Side-chain swaps in an antibody Fv directed at a WYL domain protein

A binder at this site must cover nonpolar side chains on a helix and neighbouring strands while accommodating the acidic and basic groups beside them. The target is a WYL domain-containing protein from Pseudomonadota. All structures, and all gains, losses and neutral effects, are computed rather than measured.

Target: MNEMSSPVETARSGPPPSPATIFEAIVKQQAVAASYNRGEVTLAPHVIYTRHDEIYVDAITLDRDGRPPKEEKLGAFKLSGLAGLRITPRRFTPSALFDPKDKRYEGTLLMAVEQG

Starting Fv: VH: EVQLVESGGGLVQPGGSLRLSCAASGFTLSGILMNWVRQAPGKGLEWVGEIFSYKRVITTHYAESVKGRFTISRDDSKNSLYLQMNSLKTEDTAVYYCARQIFAKDSKGTFMNYLDPWGQGTTVTVSS VL: DIVMTQTPLSLSVTPGQPASISCKSSQSLVRGDEYTLLNWVLQKPGQSPQRLIYEVSNRFSGVPDRFSGSGSGTDFTLKISRVEAEDVGVYYCMQSYEGITFGQGTKLEIK

A model of the two together, with the target as the first chain:
């Protein structure tokens, strides 16, 4: 980061990330796609919240670089790092790995999937 | 009871600056996606930009036509957001509205993504 | 960068007669769950815009049932079955599929 200075870094691969995209995806329970940490991911976002003055999304990874992961994991993703963030046609149902009562969301939760 | 009121419009020369305000009542701006939309005389509605804010987290996005010249900000103590307009052009002449964006499902499960309420608007005229 | 094109841009209607407004998007507004992210907004004379219809055909509370929306994909229509004096104003289609953009507006007047 300190040695990276590229004028085109912010102009690449689609619109900048907006919380609007995650709000829609959570309400509709649709997967999103993005570039994250130099890889392509398809994510099932379960909750959007704040941590350390950043917006985070906890999501199940459905696909990474064209391949499904070996095991289901609920990961934390920084919204600002989800480059080219967009909604996909792929639907999901909430994972049992997501616990909305987790202490990390106490007082910081913006929106979460409805579990029903 | 939910209301948005814009203010700060006026007459300014090209290259000048203005700051518009949008005061919210009946709800708290924190955690809500807010938008500025403008309407040039005799023309249609044009999206200008958005702001999301919660605690110390702020995100903004802008239409290409205003990027680099306009800045959206907020003041939590006044439950208000602002549009700082710099390097104004005659094309920026418009009525400026703020509007709340809502993401929800109706009782039948139909997805809704819409703007409500809108403020009454404040007029900006950029001419020499 | 979705362009919304409305026709006609102006419409003059005798009270009690129907009105029809067309809106065309430059790309499909359907996501994979079959929701179509097309809304209609009304701006009455001297007033700010107000919500009218969401998701193509669903009226907001308080909107009279003489208003109906239809369409799919890229082609959408707003109809007023019997125009009344209070229906005067400018009607906009609005997409929320990718960002927010509006049609040019259709001004409805009474003959």
């Amino acid at each position: 980061m300190n040695e990276m200075s590229s004028p085109v870094e912010t102009a690449r691969s689609g619109p900048p990330p907006s919380p609007a995209t995650i709000f829609e995806a959570i309400v509709k329970q649709q997967a999103v796609a993005a570039s994250y940490n130099r890889g392509e991911v398809t994510l099932a976002p379960h909750v959007i919240y704040t941590r350390h003055d950043e917006i985070y999304v906890d999501a199940i990874t459905l696909d990474r670089d064209g391949r499904p992961p070996k095991e289901e994991k609920l990961g934390a993703f920084k919204l600002s790092g989800l480059a080219g963030l967009r909604i996909t046609p792929r639907r999901f149902t909430p994972s049992a790995l997501f616990d909305p009562k987790d202490k990390r969301y106490e007082g910081t939760l913006l929106m979460a999937v409805e579990q029903g | 009871e939910v209301q948005l009121v814009e203010s700060g419009g006026g007459l300014v020369q090209p290259g000048g600056s203005l700051r518009l305000s949008c005061a919210a009542s009946g709800f708290t701006l924190s955690g809500i996606l807010m938008n500025w939309v403008r309407q040039a005389p005799g023309k249609g509605l044009e999206w200008v930009g958005e702001i999301f804010s919660y605690k110390r987290v702020i995100t903004t996005h802008y239409a290409e036509s205003v990027k680099g010249r306009f800045t959206i900000s907020r003041d939590d103590s006044k439950n208000s957001l602002y549009l700082q307009m710099n390097s104004l052009k005659t094309e920026d002449t418009a009525v400026y509205y703020c509007a709340r964006q809502i993401f929800a499902k109706d009782s039948k499960g139909t997805f809704m993504n819409y703007l409500d309420p809108w403020g009454q608007g404040t007029t900006v005229t950029v001419s020499s | 960068d979705i362009v919304m094109t409305q026709t006609p841009l102006s419409l003059s209607v005798t009270p009690g007669q129907p009105a029809s407004i067309s809106c065309k998007s430059s790309q499909s507004l359907v996501r994979g769950d079959e929701y179509t992210l097309l809304n209609w907004v009304l701006q009455k004379p001297g007033q700010s815009p107000q919500r009218l219809i969401y998701e193509v055909s669903n009226r907001f509370s308080g909107v009279p049932d003489r208003f109906s929306g239809s369409g799919s994909g890229t082609d959408f229509t707003l109809k007023i079955s019997r125009v009344e004096a209070e229906d005067v104003g400018v009607y906009y289609c609005m997409q929320s599929y990718e960002g927010i953009t509006f049609g040019q507006g259709t001004k409805l007047e009474i003959k």

Numbering is sequential along each chain. Binder residues are marked VH or VL, and unmarked residues belong to the target. Each step modifies the best design so far, the parent, and its swaps carry forward only where stated.

The variant combining VH Leu33 to Arg, VH Phe111 to Val and VL Leu37 to Trp is predicted to be a severely compromised binder. In the parent, VH Leu33 in CDR-H1 rests on target Ala20, VH Phe111 in CDR-H3 covers Glu24, Val27 and Lys28, and VL Leu37 in CDR-L1 grazes Glu24. The variant cannot be placed reliably. Disturbed packing along the target helix is plausible, but no single swap can be blamed.

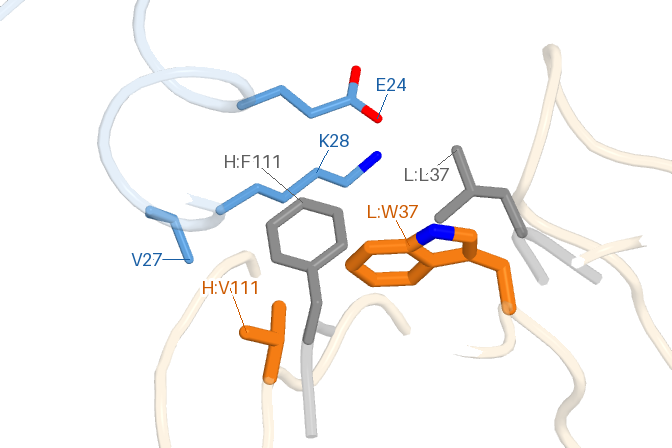
VH Phe111 to Val and VL Leu37 to Trp, with old side chains gray, new ones orange, and target Glu24, Val27 and Lys28 blue. Each close-up shows one of several predicted models, with close polar atoms joined by dashes; some don't hold up in repeat predictions, and the text doesn't count them.

If VL Gly32 to Ser is applied in CDR-L1, binding is expected to stay about flat. Glycine only brushes target Gln30 and Pro89. Serine settles against Pro89, apparently to little effect.

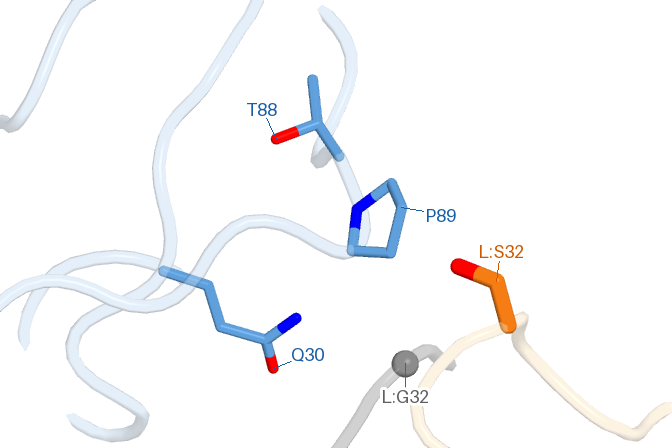
VL Gly32 to Ser beside target Gln30, Thr88 and Pro89.

If VH Phe52 to Val, VH Lys105 to Phe and VH Phe111 to Tyr are introduced, the computed verdict is severe impairment. VH Phe52 in CDR-H2 normally lies against a hydrophobic patch of target Pro19, Phe23, Ile55 and Leu110, while the two CDR-H3 residues meet Val27. No dependable pose emerges. Valine may be too small for the patch, although its effect is not isolated.

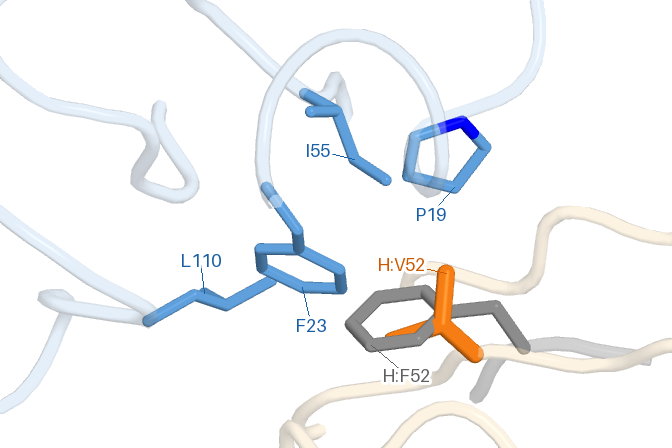
VH Phe52 to Val with target Pro19, Phe23, Ile55 and Leu110.

The modelled outcome of VH Tyr54 to Lys, VH Arg56 to His and VL Asp33 to Leu is a destabilized complex. In CDR-H2, the new lysine keeps tyrosine's contact with target Leu110 but loses Thr50, Thr108 and a hydrogen bond to the Gly107 backbone. The shorter, largely neutral histidine gives up a salt bridge to Asp53. In CDR-L1, leucine loses aspartate's salt bridge to Lys28 and its contact with Gln30. This step cannot show which losses matter.

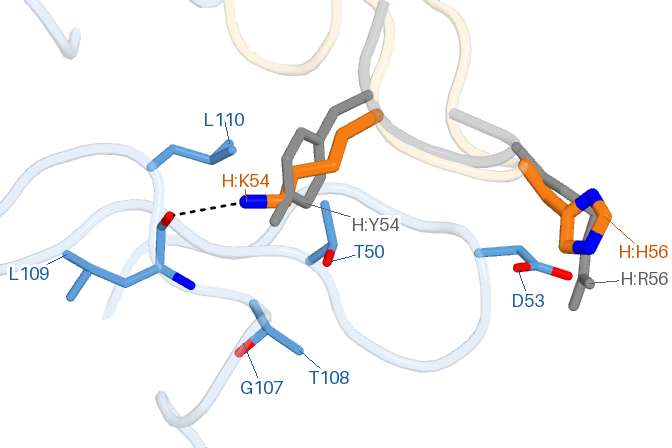
VH Tyr54 to Lys and VH Arg56 to His near target Thr50, Asp53 and Gly107 through Leu110.

For VH Tyr54 to Ser, VH Lys105 to Met and VL Gly32 to Ser, the predicted consequence for complex formation is no clear difference. The tyrosine's contacts mostly vanish, methionine still lies on target Val27 without lysine's hydrogen bond to its backbone, and VL Ser32 meets Pro89. The lost interactions seem either dispensable or offset.

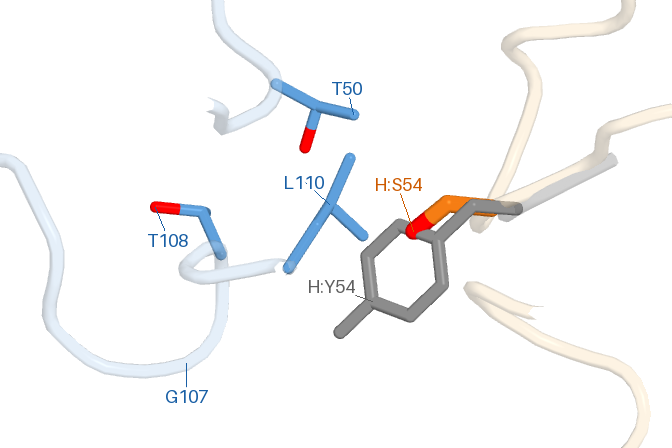
VH Tyr54 to Ser with target Thr50, Gly107, Thr108 and Leu110.

The variant with VH Leu33 to Tyr, VH Phe103 to Ile and VL Leu37 to Arg is modelled as a much poorer binder. The parent's VH Phe103 in CDR-H3 spans target Ala20, Phe23 and Glu24, with both leucines beside the same helix. Removing that ring while enlarging the leucines may spoil the fit, but the pose is too uncertain to tell.

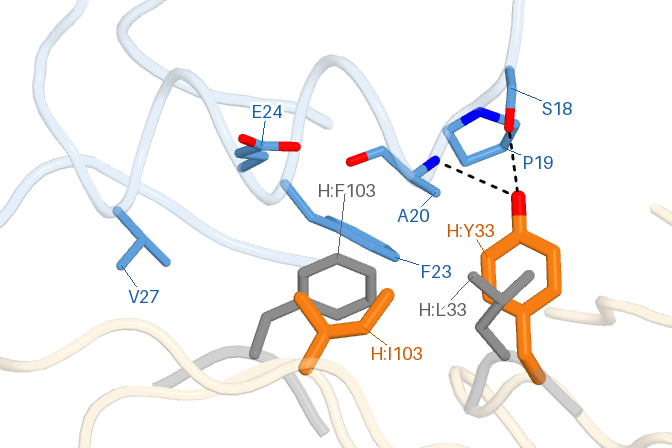
VH Phe103 to Ile and VH Leu33 to Tyr near target Ala20, Phe23 and Glu24.

If VH Lys105 to Phe is applied alone, predicted binding goes down sharply. Lysine lies along target Val27 and hydrogen-bonds to its backbone, whereas the variant has no trustworthy pose. Because methionine is tolerated in combination without that bond, the rigid ring is the likelier problem. This swap could also suffice to explain the loss in the earlier step containing it.

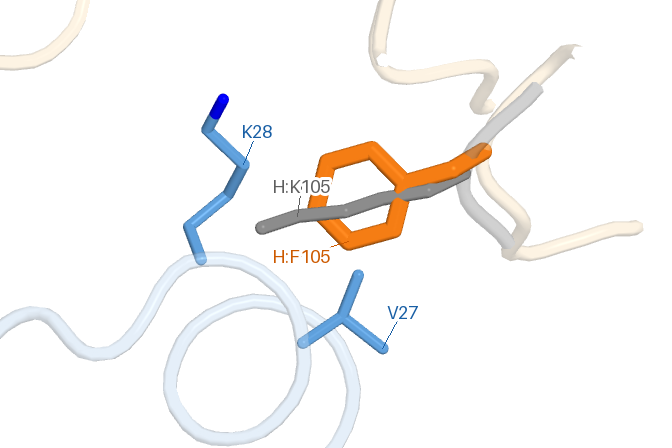
VH Lys105 to Phe beside target Val27 and Lys28.

If VL Gly32 to Leu is introduced, the expected verdict for binding is essentially no change. Leucine reaches target Pro89, and VL Asp33 gains a hydrogen bond to Gln30. As with serine, added contact here brings no evident benefit.

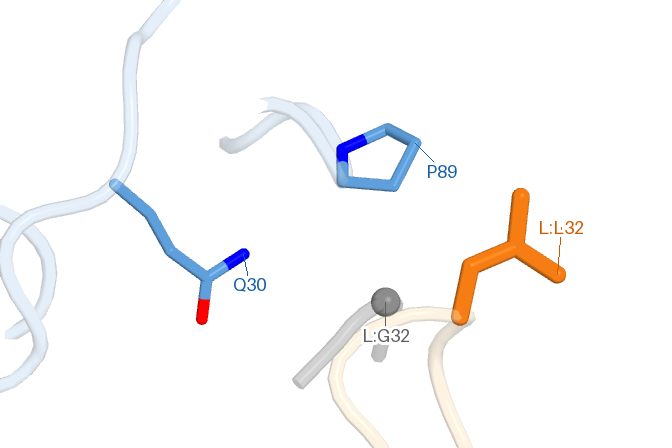
VL Gly32 to Leu with target Gln30 and Pro89.

The computed outcome of VH Phe111 to Trp is a strongly destabilized complex. Phenylalanine's seat on target Glu24, Val27 and Lys28 gives way to an unresolved pose. Aromatic character alone seems insufficient, and the larger indole may not fit against the helix.

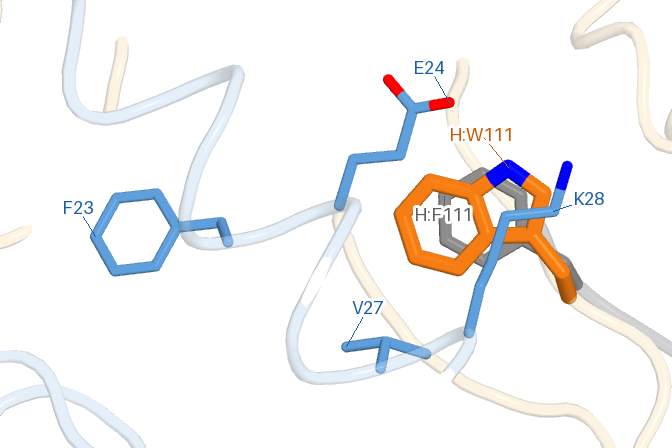
VH Phe111 to Trp with target Phe23, Glu24, Val27 and Lys28.

For VL Asp33 to Asn, the predicted consequence for complex formation is a large gain, and this variant becomes the parent. Asparagine gives up the salt bridge to target Lys28 and the contact with Gln30, forming no lasting contact itself. Nearby, VL Tyr35 now hydrogen-bonds to Glu24 and lies against Glu24 and Gln30, while VL Arg31 no longer sits near the like charge of Lys28. Neutralizing the aspartate probably lets CDR-L1 settle in a way that outweighs the lost ion pair.

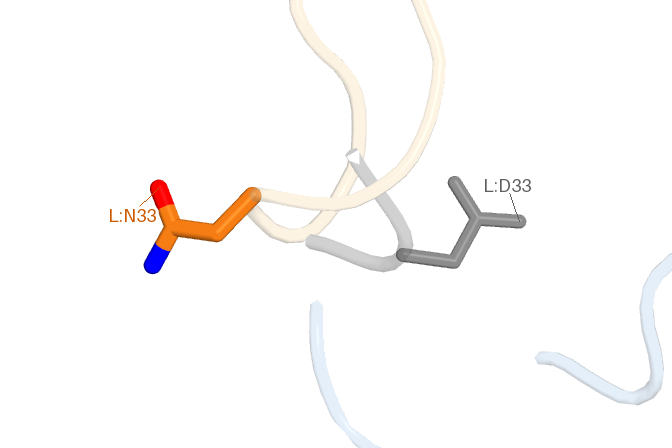
VL Asp33 to Asn, with the old binder laid onto the new pose and no target residue near enough to draw.

The variant VL Leu37 to Thr is predicted to be a compromised binder. Threonine skims target Lys28 as well as Glu24, and VH Phe103 gains contact with Glu24, but VL Tyr35 loses its hydrogen bond and packing there. Leucine may therefore help to position the tyrosine.

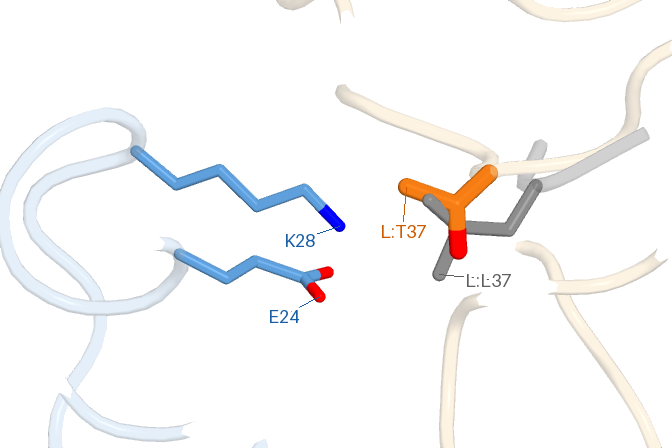
VL Leu37 to Thr near target Glu24 and Lys28.

If VH Ala104 to Gly is applied in CDR-H3, computed binding stays roughly level. Both residues make only glancing contact with target Val27, so the methyl group appears to contribute little.

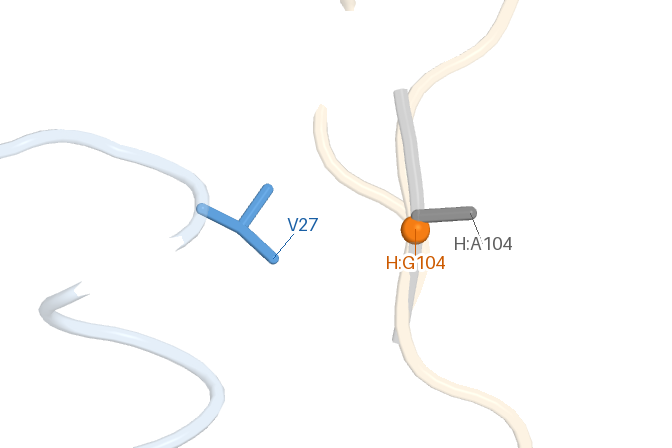
VH Ala104 to Gly beside target Val27.

If VH Thr59 to Leu, VH Gly109 to Asp and VL Arg31 to Asn are introduced, the modelled verdict is severe impairment. In CDR-H2, leucine presses on target Pro19 and Ile55, which threonine scarcely reaches. In CDR-H3, aspartate loses glycine's faint contact with Lys28. In CDR-L1, asparagine replaces a salt bridge to Glu24 with a hydrogen bond, and VL Tyr35 releases Glu24 and Gln30. A weaker hold on Glu24 is a plausible cause, though the swaps are not separated.

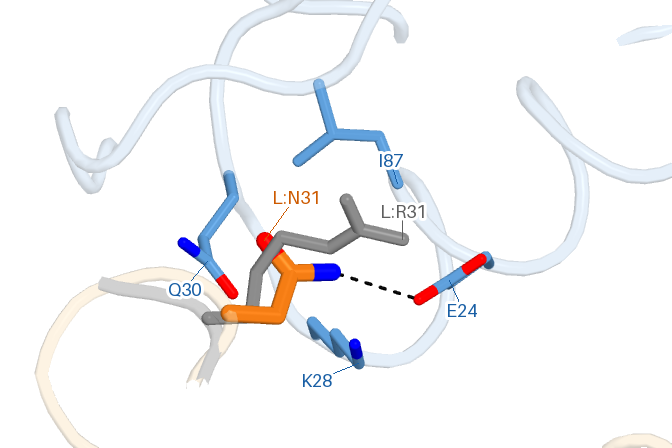
VL Arg31 to Asn with target Glu24, Lys28, Gln30 and Ile87.

The expected outcome of VL Gly32 to Ser, now beside VL Asn33, is a complex of about unchanged stability. Serine meets target Pro89 and hydrogen-bonds to Gln30 and the Thr88 backbone. Framework residue VH His61 meanwhile loses contact with Pro16 and a hydrogen bond to the Pro17 backbone, which may cancel the benefit.

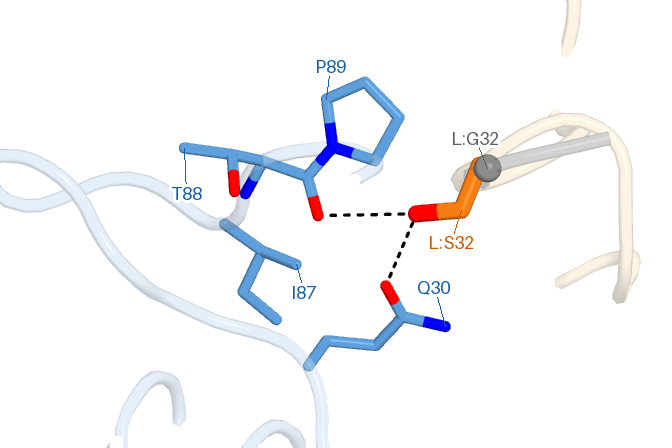
VL Gly32 to Ser with target Gln30, Ile87, Thr88 and Pro89.

For VH Tyr54 to Ala, VH Ala104 to Gly and VL Gly32 to Ser, the computed consequence for complex formation is a gain, and all three carry forward. VH Ala54 only brushes target Thr50 and Leu110, dropping tyrosine's contacts with Gly107 and Thr108. VH Gly104 still grazes Val27, VL Ser32 repeats its contacts from the previous step, and VL Glu34 loses packing against Arg91. The latter two swaps are each neutral on this parent, which points to removal of the tyrosine or to the combination. The contacts do not explain the gain.

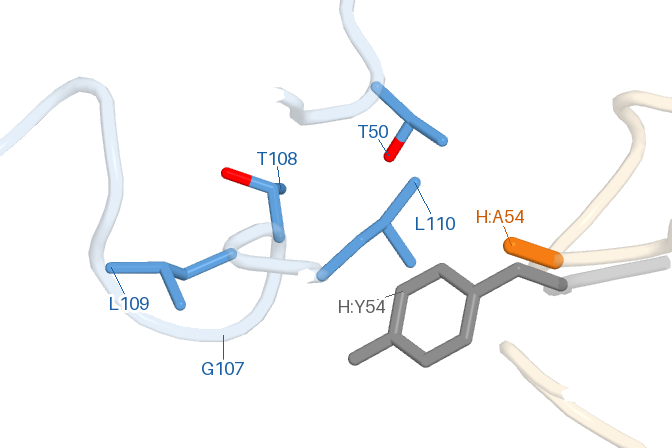
VH Tyr54 to Ala near target Thr50 and Gly107 through Leu110.

The variant VH Thr59 to Val is predicted to be an improved binder, and the swap is kept. Valine retains light contact with target Pro19 and Ile55 and just reaches Pro17. Exchanging a hydroxyl for a methyl may suit these nonpolar surroundings, although the contacts change little.

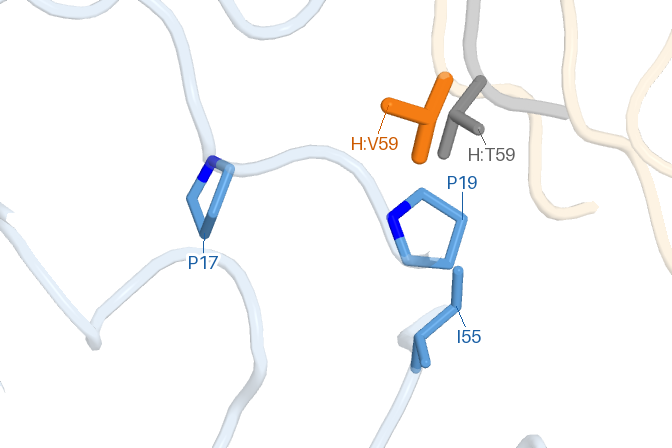
VH Thr59 to Val with target Pro17, Pro19 and Ile55.

The best design overall carries VH Tyr54 to Ala, VH Thr59 to Val, VH Ala104 to Gly, VL Gly32 to Ser and VL Asp33 to Asn. It is predicted to bind far better than the starting Fv, with a confidently modelled interface.

Final Fv: VH: EVQLVESGGGLVQPGGSLRLSCAASGFTLSGILMNWVRQAPGKGLEWVGEIFSAKRVIVTHYAESVKGRFTISRDDSKNSLYLQMNSLKTEDTAVYYCARQIFGKDSKGTFMNYLDPWGQGTTVTVSS VL: DIVMTQTPLSLSVTPGQPASISCKSSQSLVRSNEYTLLNWVLQKPGQSPQRLIYEVSNRFSGVPDRFSGSGSGTDFTLKISRVEAEDVGVYYCMQSYEGITFGQGTKLEIK

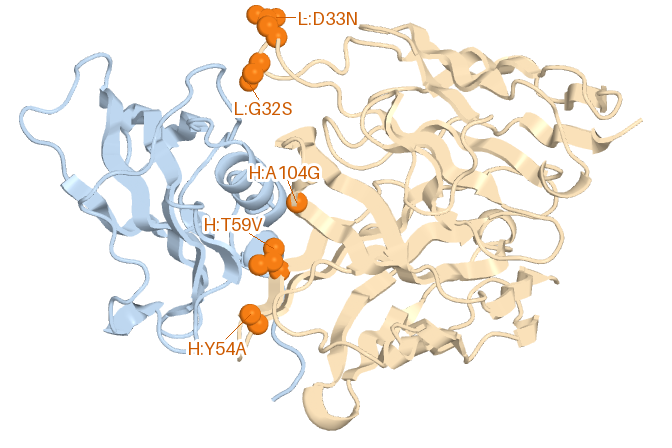
The whole final complex, with the target pale blue, the binder pale orange and side chains that differ from the start as orange spheres.

The predictions favor keeping phenylalanine at VH 52, over target Pro19, Phe23, Ile55 and Leu110, and at VH 103 and VH 111, along the helix from Ala20 to Lys28. Around this core, VH Val57 rests on Ile55, VH Glu50 hydrogen-bonds to Ser18 and VH Arg56 pairs with Asp53. The flexible VH Lys105 lies on Val27 and pairs with Glu114. VL Arg31 and VL Tyr35 hold Glu24, while VL Glu34 pairs with Lys28 and Arg91.

They also favor a neutral amide at VL 33, leucine at VL 37, a small nonpolar side chain at VH 59 and, at least alongside VH Gly104 and VL Ser32, alanine at VH 54. They disfavor phenylalanine at VH 105, tryptophan at VH 111 and swaps that draw VL Tyr35 away from target Glu24.